# Minibinder mutations against a nuclear transport factor 2 family protein

The target is a nuclear transport factor 2 family protein from Chelativorans xinjiangense.

Target sequence: MSELGLEQLEQWLAGYKHSWEKQDVDAFVSLYTDDAVYVDRPFSEPVQARDFHRFWTELATRQAQNHIEFEVLGVNGPVGIAHFRANYYRTTTGEHRTGDGIFVLSFDESGRCRVFREWQHWYPVDGKPAR

Starting binder: SKEDVQEALEYVMQAIILLIKADHDNLGKNPKVNERIERILEALDYIQEELYEIYYELAEEEEEQ

None of these binders has been made or tested; all structures and binding effects are predictions.

## Met13 to Glu

The Met13 to Glu variant is predicted to bind less tightly than the starting design, which remains the running best. Met13, in the binder's first helix, lies against target Gly101, Trp119, Gln120 and His121. The variant cannot be placed reliably, plausibly because burying a charge on these strands is costly.

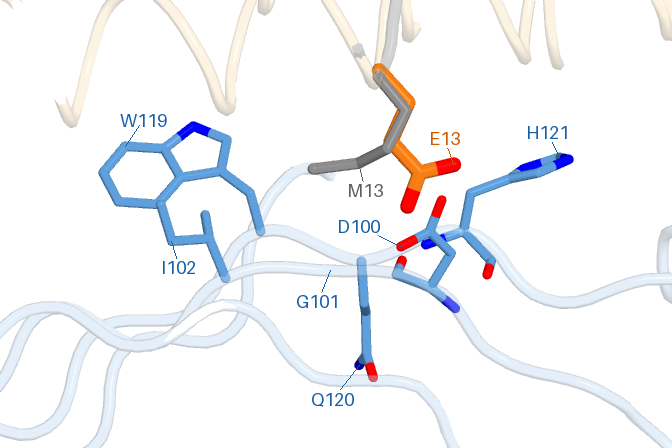
Met13 to Glu overlaid on the earlier pose near target Trp119 and His121, with the old side chain gray, the new orange and target residues blue. Here and below, any dashes link polar atoms that lie close in one sampled model; only those that persist from model to model count as bonds in the text.

## Asp45 to Lys

The Asp45 to Lys variant is also predicted to bind less tightly and is discarded. Asp45, in the second helix, forms a salt bridge with target Arg41 and a hydrogen bond to target Trp119. Lysine gives no dependable binding geometry; it probably repels the arginine, and it cannot accept that hydrogen bond.

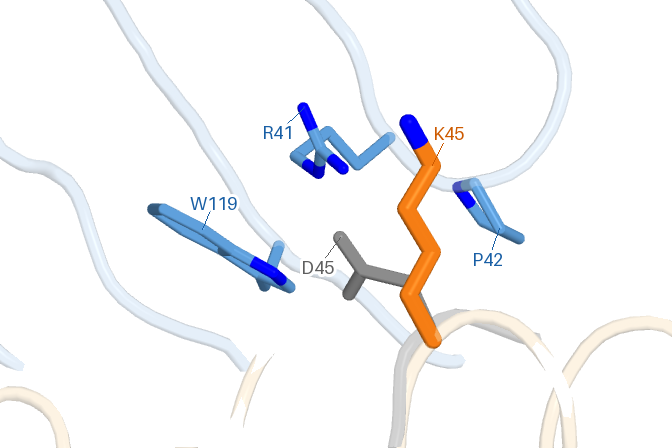
Asp45 to Lys overlaid on the earlier pose, with target Arg41, Pro42 and Trp119.

## His24 to Phe

The predicted outcome of His24 to Phe is an improvement, making this the running best. His24, late in the first helix, touches target Val79 and Ile81 and makes a backbone hydrogen bond with target Asn76. Phenylalanine loses that bond but touches the same residues plus target Gly74 and Val75, while binder Asp45 gains contact with target Pro42. A nonpolar ring likely suits this largely hydrophobic patch.

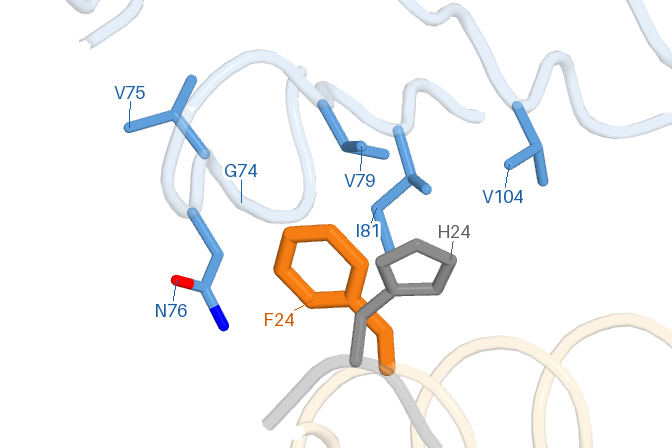
His24 to Phe beside target Gly74, Val75, Asn76, Val79 and Ile81.

## Glu42 to Asp

Once Glu42 to Asp is introduced, the predicted interaction strengthens, and the mutation is kept. Glu42, in the second helix, rests on target Phe43, whereas aspartate makes no lasting target contact. Withdrawing a carboxylate from the aromatic ring may help, but the contacts alone do not explain the gain.

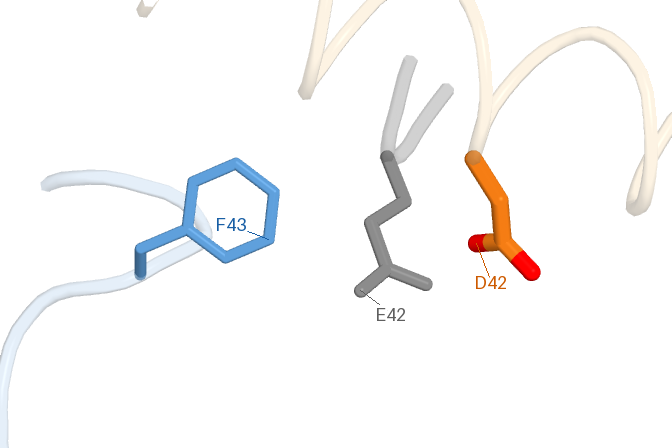
Glu42 to Asp near target Phe43.

## Met13 to Phe

For Met13 to Phe, the predicted result is a loss, so methionine stays. Both side chains touch target Asp100, Gly101 and Trp119 through His121. Binder Phe24 gains contacts with target Asn76 and Gly80, but binder Leu9 leaves target His121 and binder Gln14 loses its hydrogen bond to target Asp100. The rigid ring may shift the helix, suggesting that this site needs flexibility as well as nonpolar character.

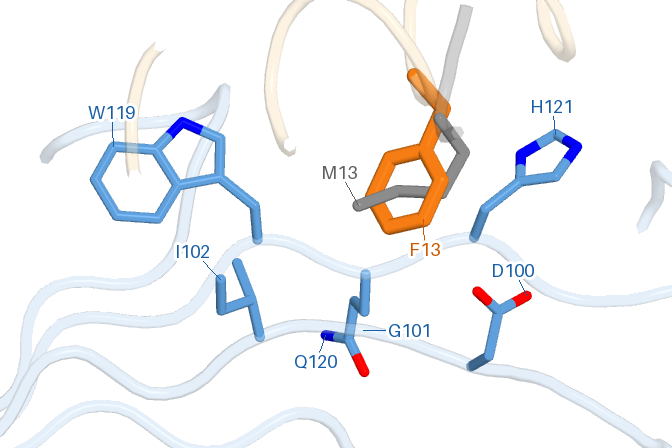
Met13 to Phe among target Asp100, Gly101, Trp119 and His121.

## Gln6 to Asn

The Gln6 to Asn variant is predicted to bind far more tightly and becomes the running best. Gln6, early in the first helix, lies on target Tyr123 and Val125. Asparagine keeps the tyrosine contact and trades the valine for a hydrogen bond to target His121, which the shorter amide seems well placed to make.

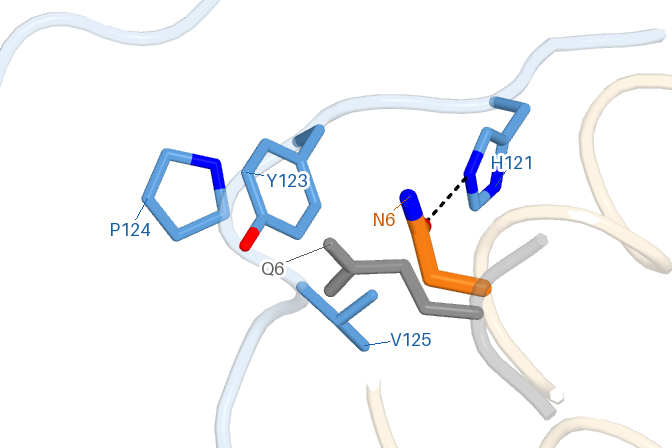
Gln6 to Asn with target His121, Tyr123 and Val125.

## Ile20 to Val

The predicted outcome of Ile20 to Val is a loss, and isoleucine is retained. At this first-helix position both residues meet target Ile102 and Trp119, though binder Tyr46 loses contact with target Phe43. One carbon smaller, valine probably fills the hydrophobic site less completely.

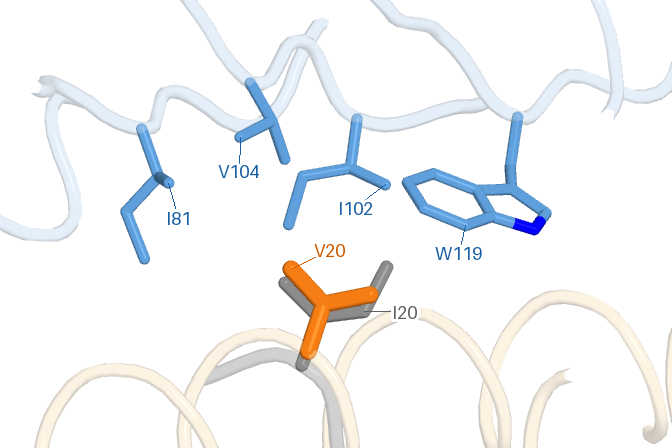
Ile20 to Val against target Ile102 and Trp119.

## Tyr46 to Leu

With Tyr46 to Leu, the predicted interaction is about the same, and the running best stands. Both residues reach target Phe43 from the second helix, so this contact appears not to require an aromatic ring.

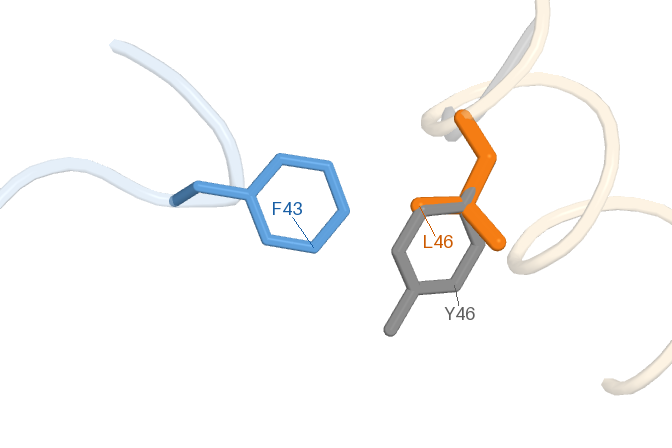
Tyr46 to Leu beside target Phe43.

## Leu27 to Ile

For Leu27 to Ile, the prediction is parity, and leucine stays. Either isomer only grazes target Asn76 from the binder's loop. The contact between binder Tyr46 and target Phe43 disappears here without evident cost, making it a poor explanation for losses in other variants.

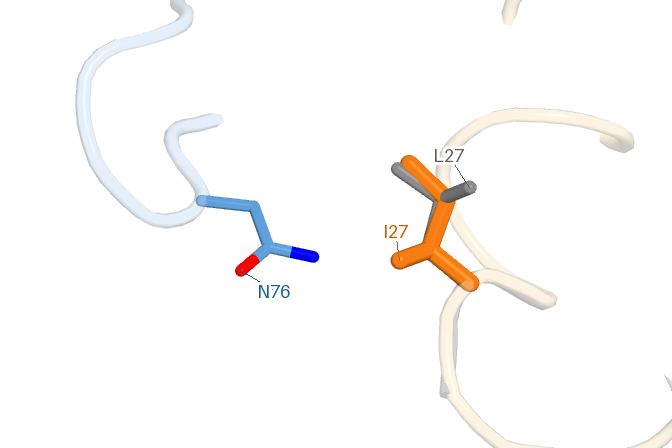
Leu27 to Ile near target Asn76.

## Tyr52 to Glu

The Tyr52 to Glu variant is predicted to bind about as tightly as the running best and is not adopted. Tyr52, in the second helix, hydrogen-bonds to target His121 and lies against it and target Val125. Glutamate keeps the valine contact but exchanges the histidine for a salt bridge with target Arg41. Other contacts shift, including a new hydrogen bond from binder Gln48 to the backbone of target Gln120, and the gains and losses seem to cancel.

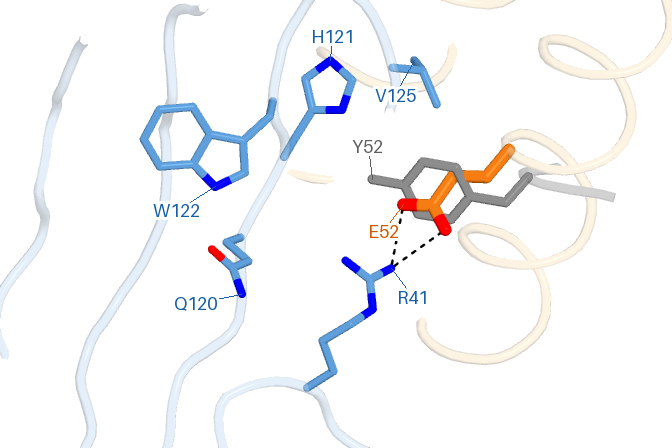
Tyr52 to Glu with target Arg41, His121 and Val125.

## Tyr56 to Arg

The predicted outcome of Tyr56 to Arg is a loss, so tyrosine stays. Late in the second helix, Tyr56 covers the target loop at Gly127, Lys128 and Pro129. Arginine holds no stable contact, perhaps because it lacks the ring and brings positive charge near that lysine.

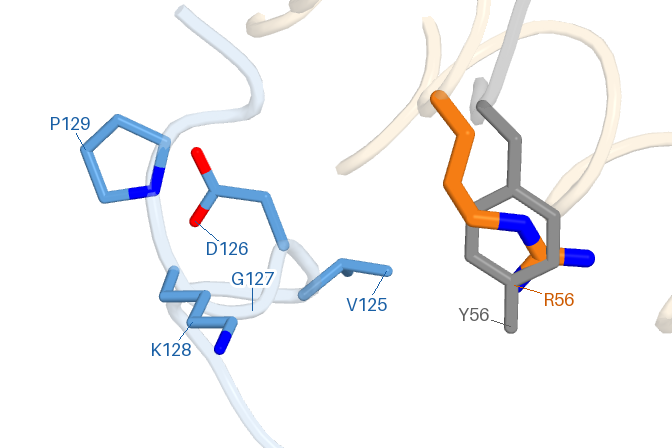
Tyr56 to Arg by target Gly127, Lys128 and Pro129.

## Glu10 to Tyr

Once Glu10 to Tyr is introduced, the predicted interaction weakens sharply, and the variant is dropped. Both glutamate and tyrosine only brush target His121 from the first helix, so the contacts do not account for so large an effect.

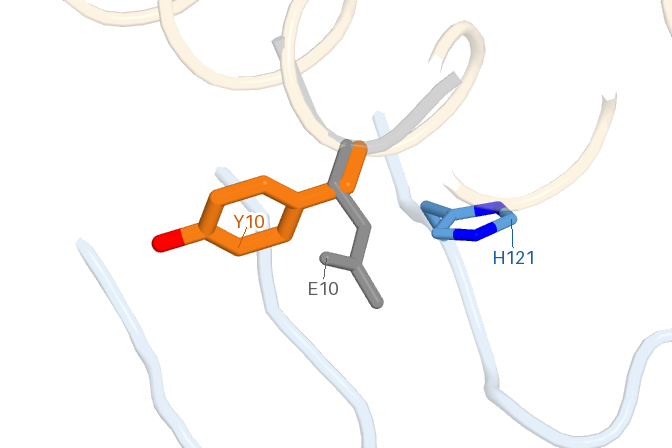
Glu10 to Tyr near target His121.

## Tyr46 to Trp

For Tyr46 to Trp, the predicted result is parity, leaving the running best unchanged. Like tyrosine and leucine, tryptophan rests on target Phe43, suggesting that various large hydrophobic side chains serve equally well.

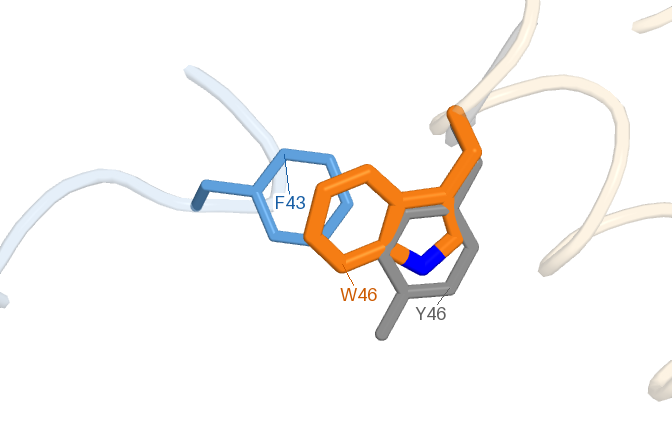
Tyr46 to Trp beside target Phe43.

## Phe24 to Leu

The Phe24 to Leu variant is predicted to bind less tightly, so phenylalanine is kept. Leucine retains most of the patch and restores the backbone hydrogen bond with target Asn76, but misses target Val79. Added contacts elsewhere, including binder Ile20 with target Ile81 and Val104, do not compensate. Phenylalanine's advantage over both histidine and leucine suggests that a broad, nonpolar ring fits best.

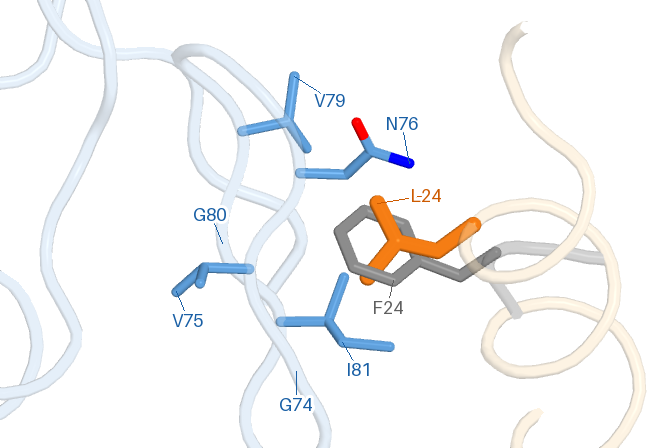
Phe24 to Leu with target Asn76, Val79 and Ile81.

## Glu10 to Leu

The predicted outcome of Glu10 to Leu is a loss, and glutamate stays. Leucine sits more fully against target His121 than glutamate does, without benefit. Since tyrosine also scores as a loss here, the negative charge or polarity may matter despite glutamate's marginal contact.

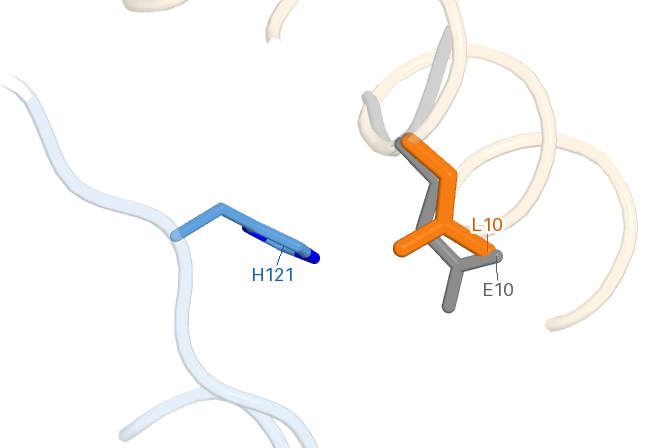
Glu10 to Leu near target His121.

## Gln14 to Phe

With Gln14 to Phe, the predicted interaction weakens, and the mutation is rejected. Gln14 hydrogen-bonds to target Asp100 from the first helix. Phenylalanine cannot make that bond and finds no lasting partner, which likely explains the loss; binder Ile17 also leaves target His83.

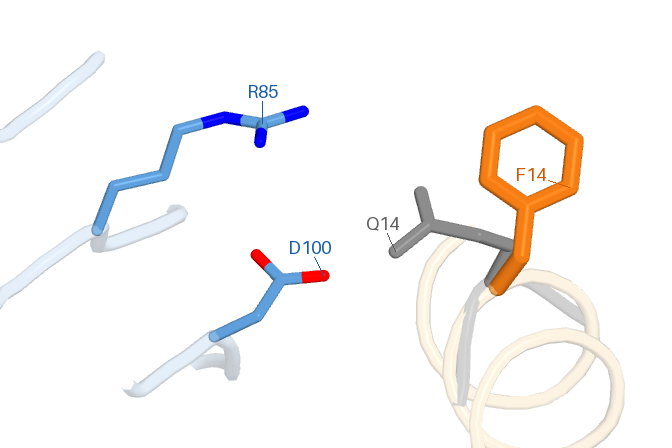
Gln14 to Phe with target Arg85 and Asp100.

## Lys21 to Ile

For Lys21 to Ile, the predicted result is a large loss, so lysine stays. Both residues touch target Leu73 from the first helix, although binder Met13 loses contact with target Gly101. Lysine's reach or charge may matter, but the contacts leave the size of the effect unexplained.

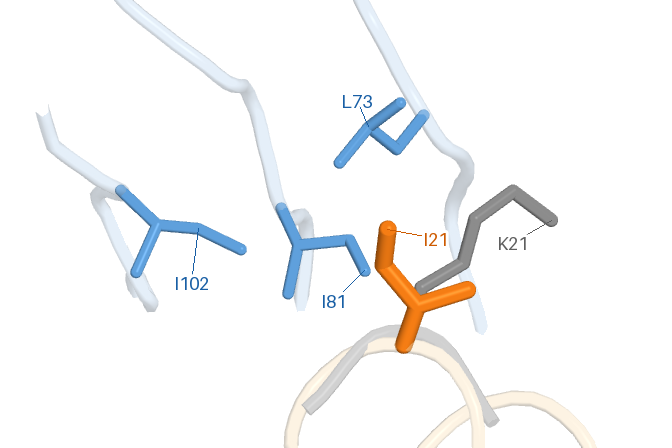
Lys21 to Ile beside target Leu73, Ile81 and Ile102.

## Tyr55 to Phe

The Tyr55 to Phe variant is predicted to bind about as tightly as the running best and is not carried forward. Either ring lies on target Val125 from the second helix, so the hydroxyl appears dispensable.

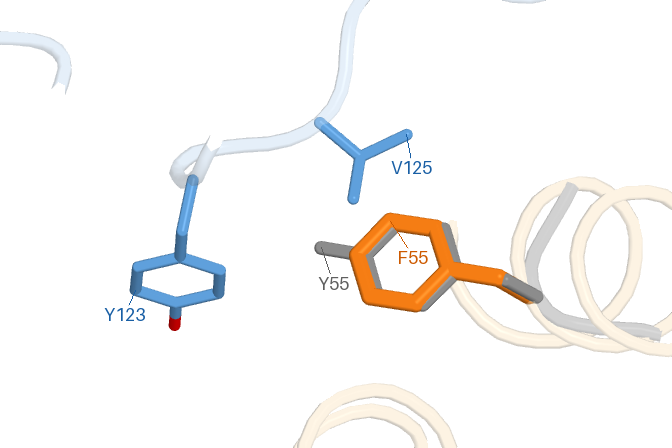
Tyr55 to Phe with target Tyr123 and Val125.

## Final design and the target's preferences

The best design combines Gln6 to Asn, His24 to Phe and Glu42 to Asp. It has a confidently modelled interface and is predicted to bind far more tightly than the starting design.

Final binder: SKEDVNEALEYVMQAIILLIKADFDNLGKNPKVNERIERILDALDYIQEELYEIYYELAEEEEEQ

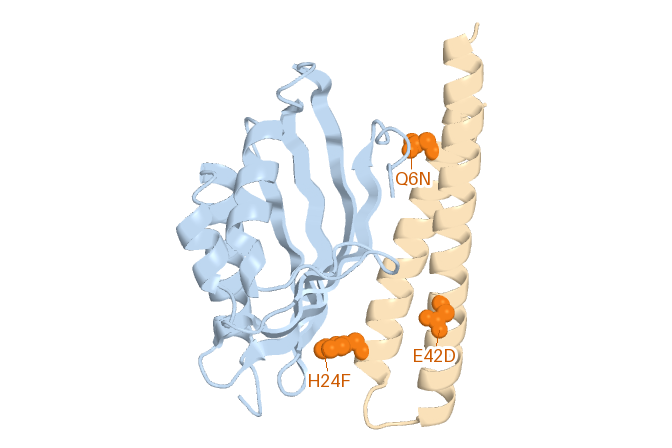
The final complex, with the target pale blue, the binder pale orange and side chains that differ from the start as orange spheres.

The predictions favor a first helix that lays nonpolar side chains along the target's strands: flexible methionine at binder position 13, isoleucine at 20 and phenylalanine at 24. Binder Leu9, Ile16 and Ile17 complete this surface but were not varied. Polar residues are preferred alongside it: binder Asn6 bonding to target His121, binder Gln14 bonding to target Asp100, and binder Glu10 and Lys21, whose roles are less clear.

On the second helix, the predictions favor aspartate at 45 near target Trp119, aspartate over glutamate at 42, and tyrosine at 56 against the target loop around Lys128. There is latitude at binder position 46 (tyrosine, leucine or tryptophan), 52 (tyrosine or glutamate), 55 (tyrosine or phenylalanine) and loop position 27 (leucine or isoleucine). They argue against glutamate or phenylalanine at 13, smaller side chains at 20 and 24, positive charge at 45 and 56, and hydrophobic replacements at 10, 14 and 21.